Lecture notes: single and paired mutations in a 79-residue minibinder

The target is the RNA 2',3'-cyclic phosphodiesterase from Halobacillus.

Target sequence: MGDHHYFIGIPLSNAMRDEFTALQQLLKQDMSYKNWTHPEDFHITVKFLGACANPVLETIKQQLMGYLWPQPFELSLGPADTFGKHEHPRVFHISVESSSALMMIHEGVEQICEQTGFVREKRKFSPHVTLAKKWIDGLSPLAAEEVDSRFMRRYLMDIDRFCLYRVHPQQSPKYEVVYEVRLPRGGGVGGTVN

Starting binder sequence: MSEELSREELIELMKERMEIRLEQLSEKVKDESVIALFIRMYEYYAKELKNSEDPKEVIKDFEAFLDWYFDNLEETEEE

The predicted pose of the binder on its target:
Amino acid sequence: MGDHHYFIGIPLSNAMRDEFTALQQLLKQDMSYKNWTHPEDFHITVKFLGACANPVLETIKQQLMGYLWPQPFELSLGPADTFGKHEHPRVFHISVESSSALMMIHEGVEQICEQTGFVREKRKFSPHVTLAKKWIDGLSPLAAEEVDSRFMRRYLMDIDRFCLYRVHPQQSPKYEVVYEVRLPRGGGVGGTVN
Amino acid sequence: MSEELSREELIELMKERMEIRLEQLSEKVKDESVIALFIRMYEYYAKELKNSEDPKEVIKDFEAFLDWYFDNLEETEEE
């Protein structure tokens, strides 16, 4: 097969993977989701690219490498939340702060992709980390119970990179890092990196 | 080896599946970028199907990506 499928996203640290894996185990006791994100697949999606021919992908990589990204930054995650109806929450996720640095990454990715021929997304950027999705049946126990303090917890994660991922939808884990963008230290441009 | 279904029939099936998924997305989700992404996916797999020695595997792959994109695109959209 010629073209592969890609998205751009931010990987989680090992510490966050461990924390969110533990939270998934708690959720599995009481919540009936069809799909549980594999811990190696936890991420924050920035942009879906879809099928990309190799020349297009190489152009994107060159533009990503040459762009002036923000310096590494700290990102607030949490609390846990849901999308969908409270009684039948379709998605269980960790909220992600829309910090100015994260929004600069999102805008830079959109600009580069648009210059390469991709259509700019008009939907609001809603950064999050999905832990589970596709509610099966029944009522969520969260609708009737006191909120577990672990669901209210907030986390800090250092962001020093974002990744280009290849998607393997028939595997678990599904996502393969194929290119990594390291955020510049000390405000340097790409030419000062070794 | 796929001897029982024509490639033209499989291409039509893929188009119908894409159209059903686009119809299931809300108008807020179904902006120009989403429509373009789905069309590019369909066009890629239609091309692959024409040359494939294993059309069933191409269809399986198409369905997996179609479902993957749909699930991720609808993830954050609520009423």

Every structure and every outcome below was computed, with binding judged from predicted models of the complex, and nothing was measured at the bench.

Trial 1. The first mutation was F65D, and the variant was predicted to bind the target far less tightly than the template, which stayed as it was. F65 sits on the binder's helix 3, where its ring packed on the target's H5, V167 and P169. In the model D65 reached only H5, with packing and a hydrogen bond, and lost V167 and P169. Nearby, the binder's Y45 lost its hydrogen bond to H5. The likely reason is that a small, charged side chain is a poor substitute for a large greasy one against V167 and P169.

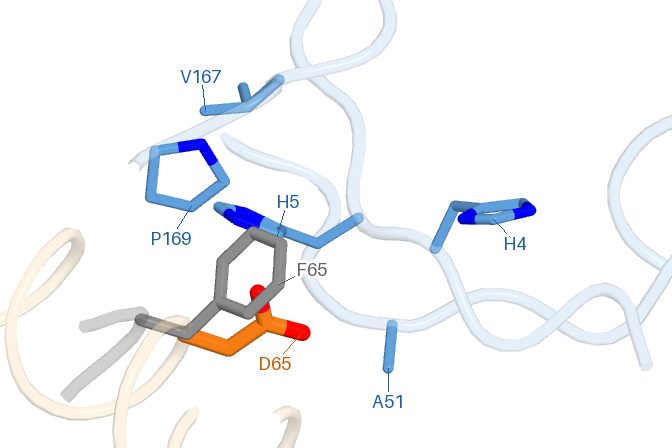
Close-up of F65D, with the old side chain in gray, the new one in orange and the target's residues, including H5, V167 and P169, in blue. Only one of the repeated predictions is pictured each time, with dashes for its possible hydrogen bonds; some don't hold up in repeat predictions, and the text doesn't count them.

Trial 2. The binder carrying D61I and E74K was predicted to match the template, so neither mutation was carried forward. Both positions are on helix 3. D61 had a hydrogen bond to the target's Q170, and I61 lost it, coming only loosely near M1. At position 74 the contact was a hydrogen bond from the binder's own backbone to the target's R90, and it survived the change of side chain. The binder's M41 and Y69 also gained packing on H5. Those gains may have offset the lost bond to Q170, though the pair was not separated.

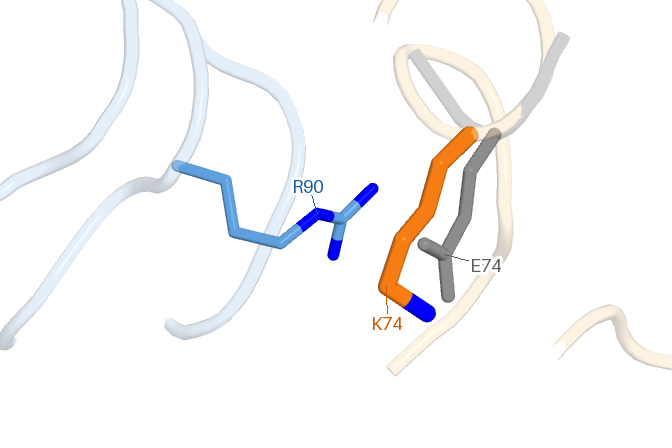
Close-up of E74K beside the target's R90.

Trial 3. The thing to know about D31S is that it was predicted to strengthen the interaction with the target, and S31 became part of the template. Residue 31 lies in the loop before the binder's helix 2. D31 had a hydrogen bond to the backbone of the target's K122. S31 gave that up for a hydrogen bond to E121 and packing on R123, while the binder's S33 gained a hydrogen bond to the backbone of V119. Some packing was lost elsewhere, including that of the binder's L37 on F48. A plausible reading is that neutral serine sits more comfortably beside the acidic E121 than aspartate, which shares its negative charge.

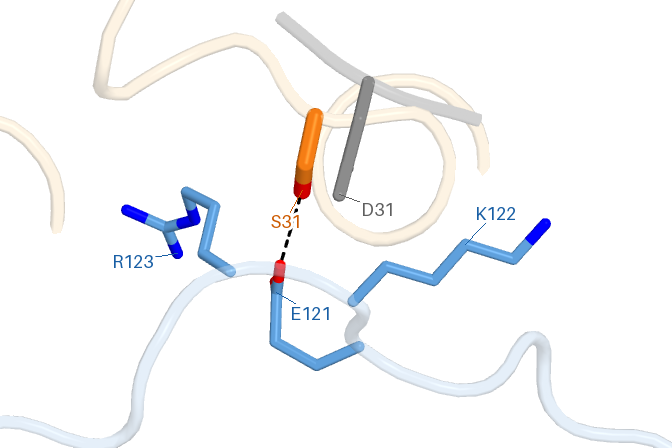
Close-up of D31S with the target's E121, K122 and R123.

Trial 4. With L73I, the modelled complex was seemingly no different in binding strength, and L73 was kept. This helix 3 residue packed on the target's F48 before the change and did so again after it. Leucine and isoleucine are equally greasy and equal in size, which probably explains why the swap made no difference.

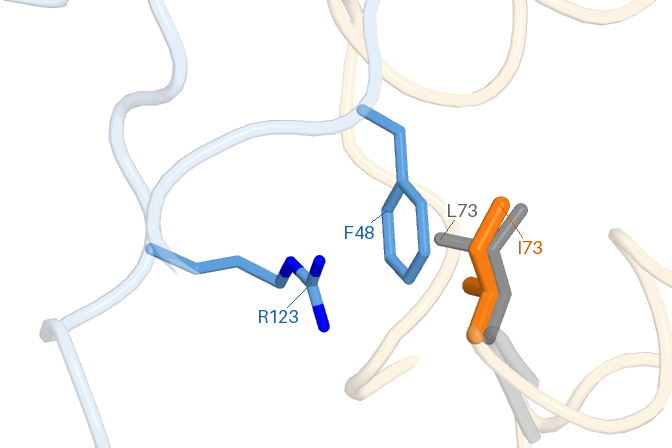
Close-up of L73I with the target's F48 and R123.

Trial 5. The variant with W68R and E77K was predicted to bind the target far less tightly than the template, and both mutations were dropped. W68, on helix 3, had packed on the target's F7, F48, V167, P169 and Y175, with a hydrogen bond to Y175 as well. E77, in the loop after that helix, had packed on F83. The model could not place the variant reliably on the target, so its new contacts cannot be read. Arginine is charged and has no aromatic ring to offer this greasy, ring-rich surface, so the loss of W68 is the likelier cause, but the trial did not test the two mutations apart.

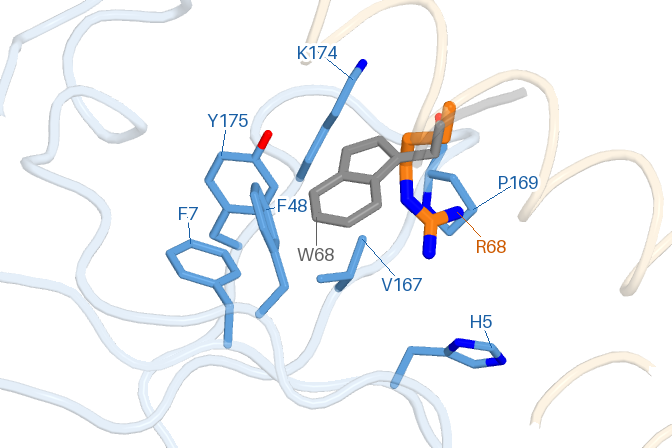
Close-up of W68R, with the variant laid onto the earlier design's pose, near the target's F7, F48, V167 and Y175.

Trial 6. Carrying Y44N and F65M together, the binder was predicted to outperform the template, and both mutations were carried forward. On helix 2, Y44 had packed on the target's G2, D3 and A51, with a hydrogen bond to the backbone of D3. N44 kept all of that and added a second hydrogen bond, to the side chain of D3. On helix 3, M65 packed on H5, V167 and P169 just as F65 had. The binder's L37 gained packing on F48 and L49, while Y45 lost its hydrogen bond to H5. Methionine is greasy too, which may be why it suited the patch at V167 and P169. How much each mutation contributed is unknown.

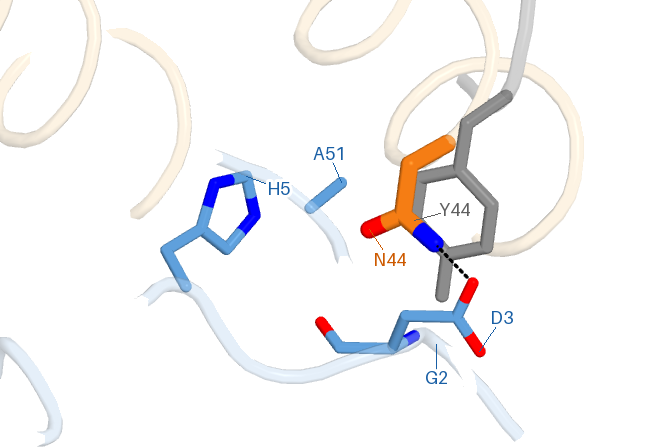
Close-up of Y44N with the target's G2, D3, H5 and A51.

Trial 7. The thing to know about L73I with T76L is that the pair was predicted to leave the strength of the interaction unchanged, and the template stood. I73 still packed on the target's F48 but lost a hydrogen bond from its backbone to R123. L76, in the loop after helix 3, picked up a backbone hydrogen bond to R123 and packed on that residue, giving up T76's packing on F83 and S126. The binder's N72 also lost a hydrogen bond to K133. The contacts seem to have been traded rather than added.

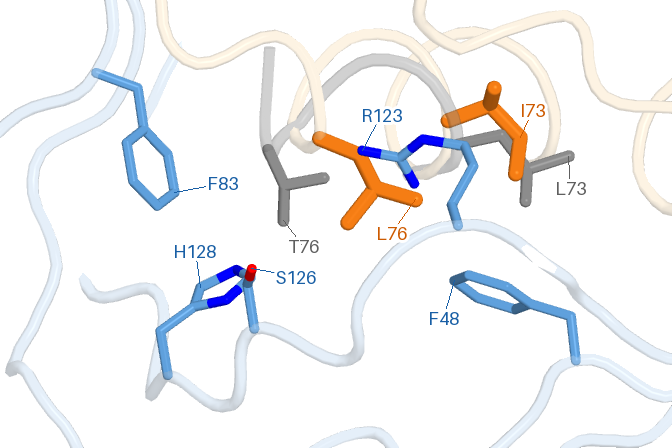
Close-up of L73I and T76L with the target's F48, F83, R123 and S126.

Trial 8. Modelled with D61E and E74L, the complex was seemingly no stronger and no weaker, so neither mutation was kept. E61 held the hydrogen bond to the target's Q170 and added packing on P169. L74 kept the backbone hydrogen bond to R90 and packed on R90 as well. Glutamate has the same charge as aspartate and is only slightly longer, which fits the small effect at position 61. The extra packing brought no visible benefit.

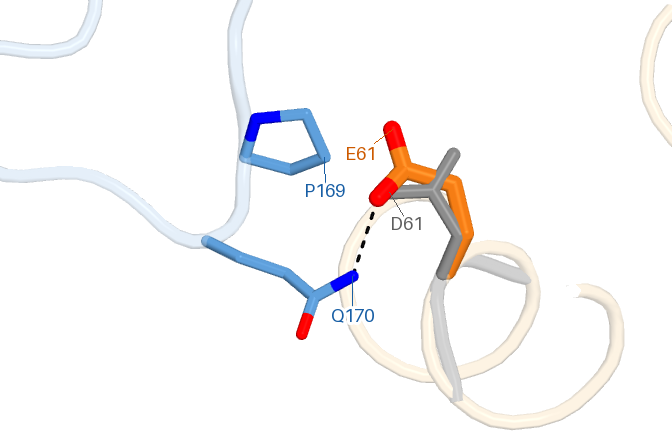
Close-up of D61E with the target's P169 and Q170.

Trial 9. The E79D variant was predicted to bind about as tightly as the template, which was retained. Residue 79 is the last in the binder. E79 had made only the faintest contact with the target's G84 and K85, whereas D79 packed on both and formed a hydrogen bond to the backbone of K85. The contacts alone do not explain why this brought no predicted gain.

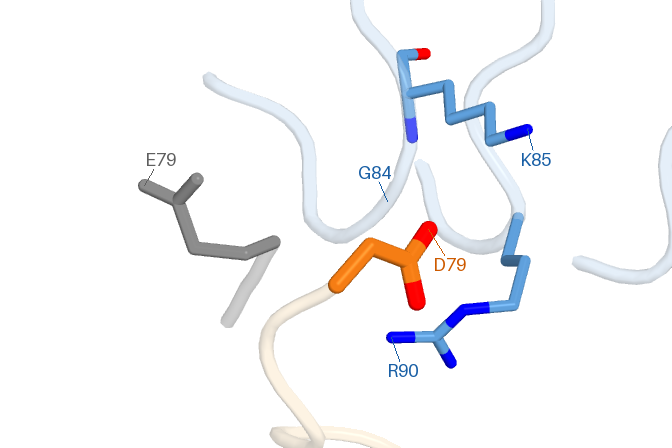
Close-up of E79D with the target's G84, K85 and R90.

Trial 10. Carrying E77S, the binder was predicted to perform on a par with the template, and E77 stayed. In this template E77 met the target through a hydrogen bond from its backbone to R90. S77 kept that bond and added one between its backbone and that of G84. Elsewhere the binder's L73 lost its backbone hydrogen bond to R123, and N44 lost its packing on G2. Since the main contact here did not involve the side chain, exchanging the side chain probably mattered little.

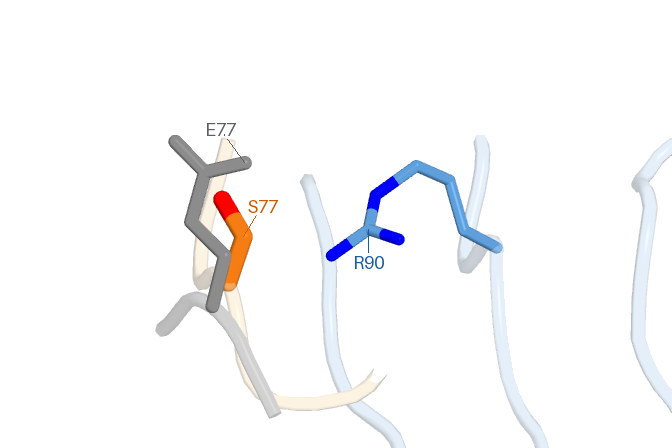
Close-up of E77S beside the target's R90.

Trial 11. The thing to know about S33A is that it was predicted to leave binding essentially unchanged, and S33 was kept. S33, on helix 2, packed on the target's V119 and E121 and had a hydrogen bond to the backbone of V119. Alanine has no hydroxyl, so that bond disappeared, but the packing on both residues remained. The bond therefore appears to have added little.

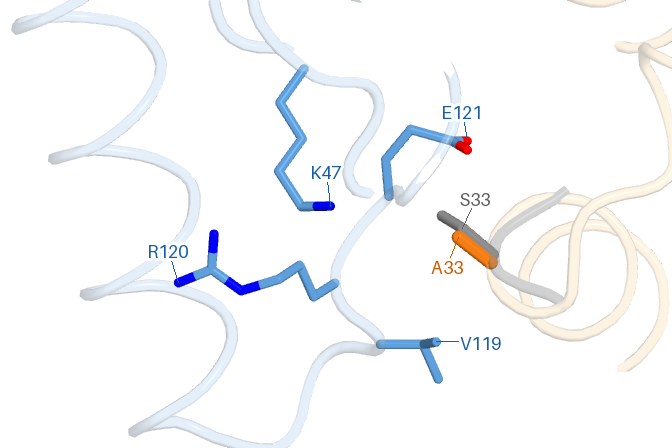
Close-up of S33A with the target's V119, R120 and E121.

Trial 12. With E48N, the modelled complex was seemingly the template's equal, and the mutation was not carried forward. Residue 48, on helix 2, packed on the target's G2 with either side chain. The binder's N44 exchanged its hydrogen bond to the backbone of D3 for one to H5. The negative charge of E48 seems to have been unimportant, as G2 has no side chain for it to pair with.

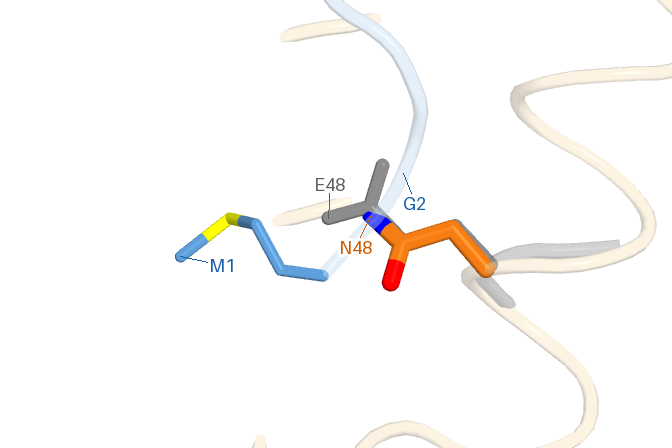
Close-up of E48N with the target's M1 and G2.

Trial 13. The variant with E74D and E79H was predicted to bind about as tightly as the template, which again stood. D74 kept the backbone hydrogen bond to the target's R90 and added a salt bridge with it. H79 left G84 and K85 and came only loosely near K124. The binder's L73 lost its backbone hydrogen bond to R123, and E77 lost its own to R90. These losses may have cancelled whatever the opposite charges of D74 and R90 brought.

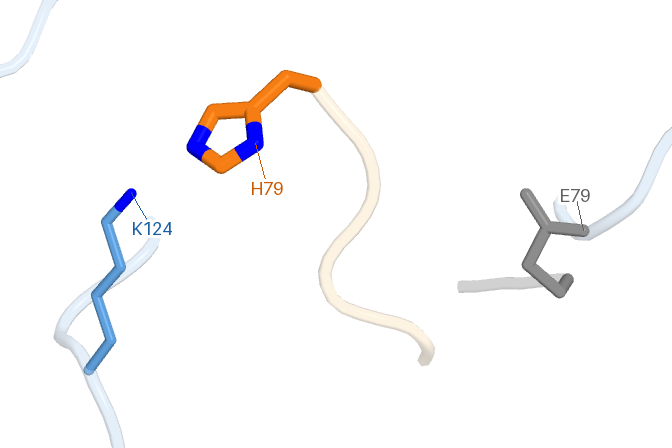
Close-up of E79H near the target's K124, with the old binder laid onto the new pose.

Trial 14. Carrying E57Q and A64W, the binder was predicted to match the template, and neither mutation was adopted. Both sites are on helix 3. E57 had a hydrogen bond to the target's Q170, while Q57 scarcely met that residue. A64 had packed on P169 alone, and the much larger W64 spread over V167, P169, Q170 and K174. The lost bond may have offset the added packing, but the two mutations were never tried separately.

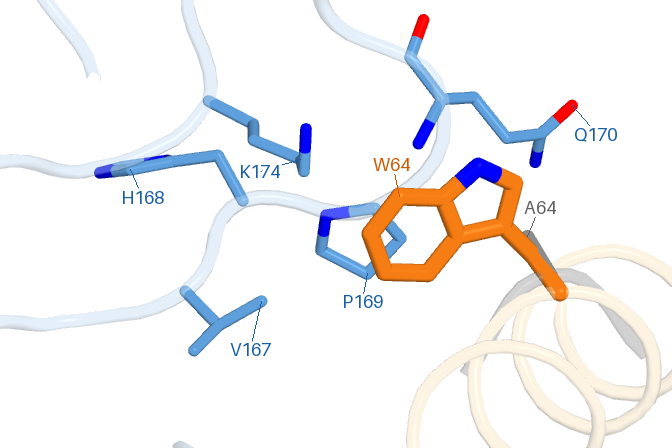
Close-up of A64W with the target's V167, P169, Q170 and K174.

Trial 15. The thing to know about E77L is that it was predicted to leave the binding strength as it was, so E77 remained. L77 kept the backbone hydrogen bond to the target's R90, and the binder's A36 lost its packing on V119. As with serine at this position, the bond that persisted came from the backbone, which would explain the tolerance.

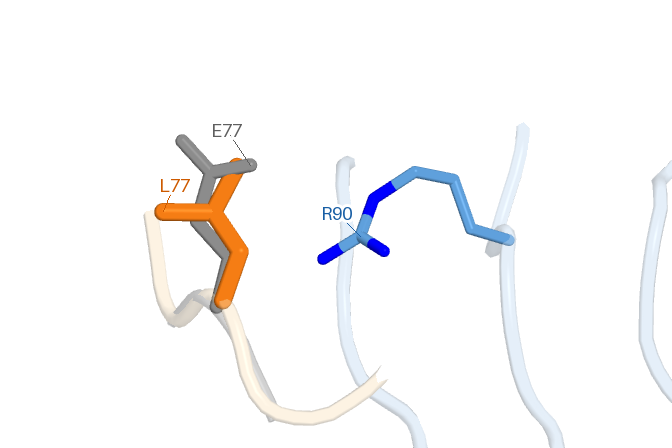
Close-up of E77L beside the target's R90.

The best design overall was the template left by trial 6, carrying D31S, Y44N and F65M. It was predicted to bind far better than the starting binder.

Final binder sequence: MSEELSREELIELMKERMEIRLEQLSEKVKSESVIALFIRMYENYAKELKNSEDPKEVIKDFEAMLDWYFDNLEETEEE

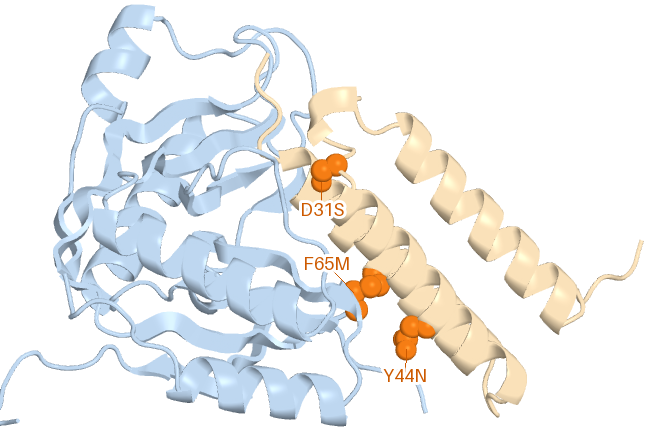
The whole final complex, with the target in pale blue, the binder in pale orange and the side chains that differ from the start as orange spheres.

What this target wants from a binder, as far as the predictions go, is a greasy center on helix 3. Position 65 favors a large, uncharged side chain against H5, V167 and P169: phenylalanine and methionine both served, and aspartate did not. Position 68 most likely needs its tryptophan against F7, F48, V167 and Y175, although the arginine tried there came with a second mutation. Position 73 accepts leucine or isoleucine against F48.

At the edges, the predictions favor a small, neutral, polar residue at position 31, near E121, over an acidic one. Asparagine at 44 suits G2 and D3, but it arrived together with M65, so its own share is unproven. Positions 33, 48 and 77 tolerated every single mutation tried in the final template, and the one setback involving 77 also removed W68. Positions 61 and 74 were changed only in pairs, without visible effect. The mutations to avoid are a charge at 65 and, probably, the loss of the aromatic ring at 68. Extra contacts at the rim, as with D79 or W64, should not be counted on to improve predicted binding.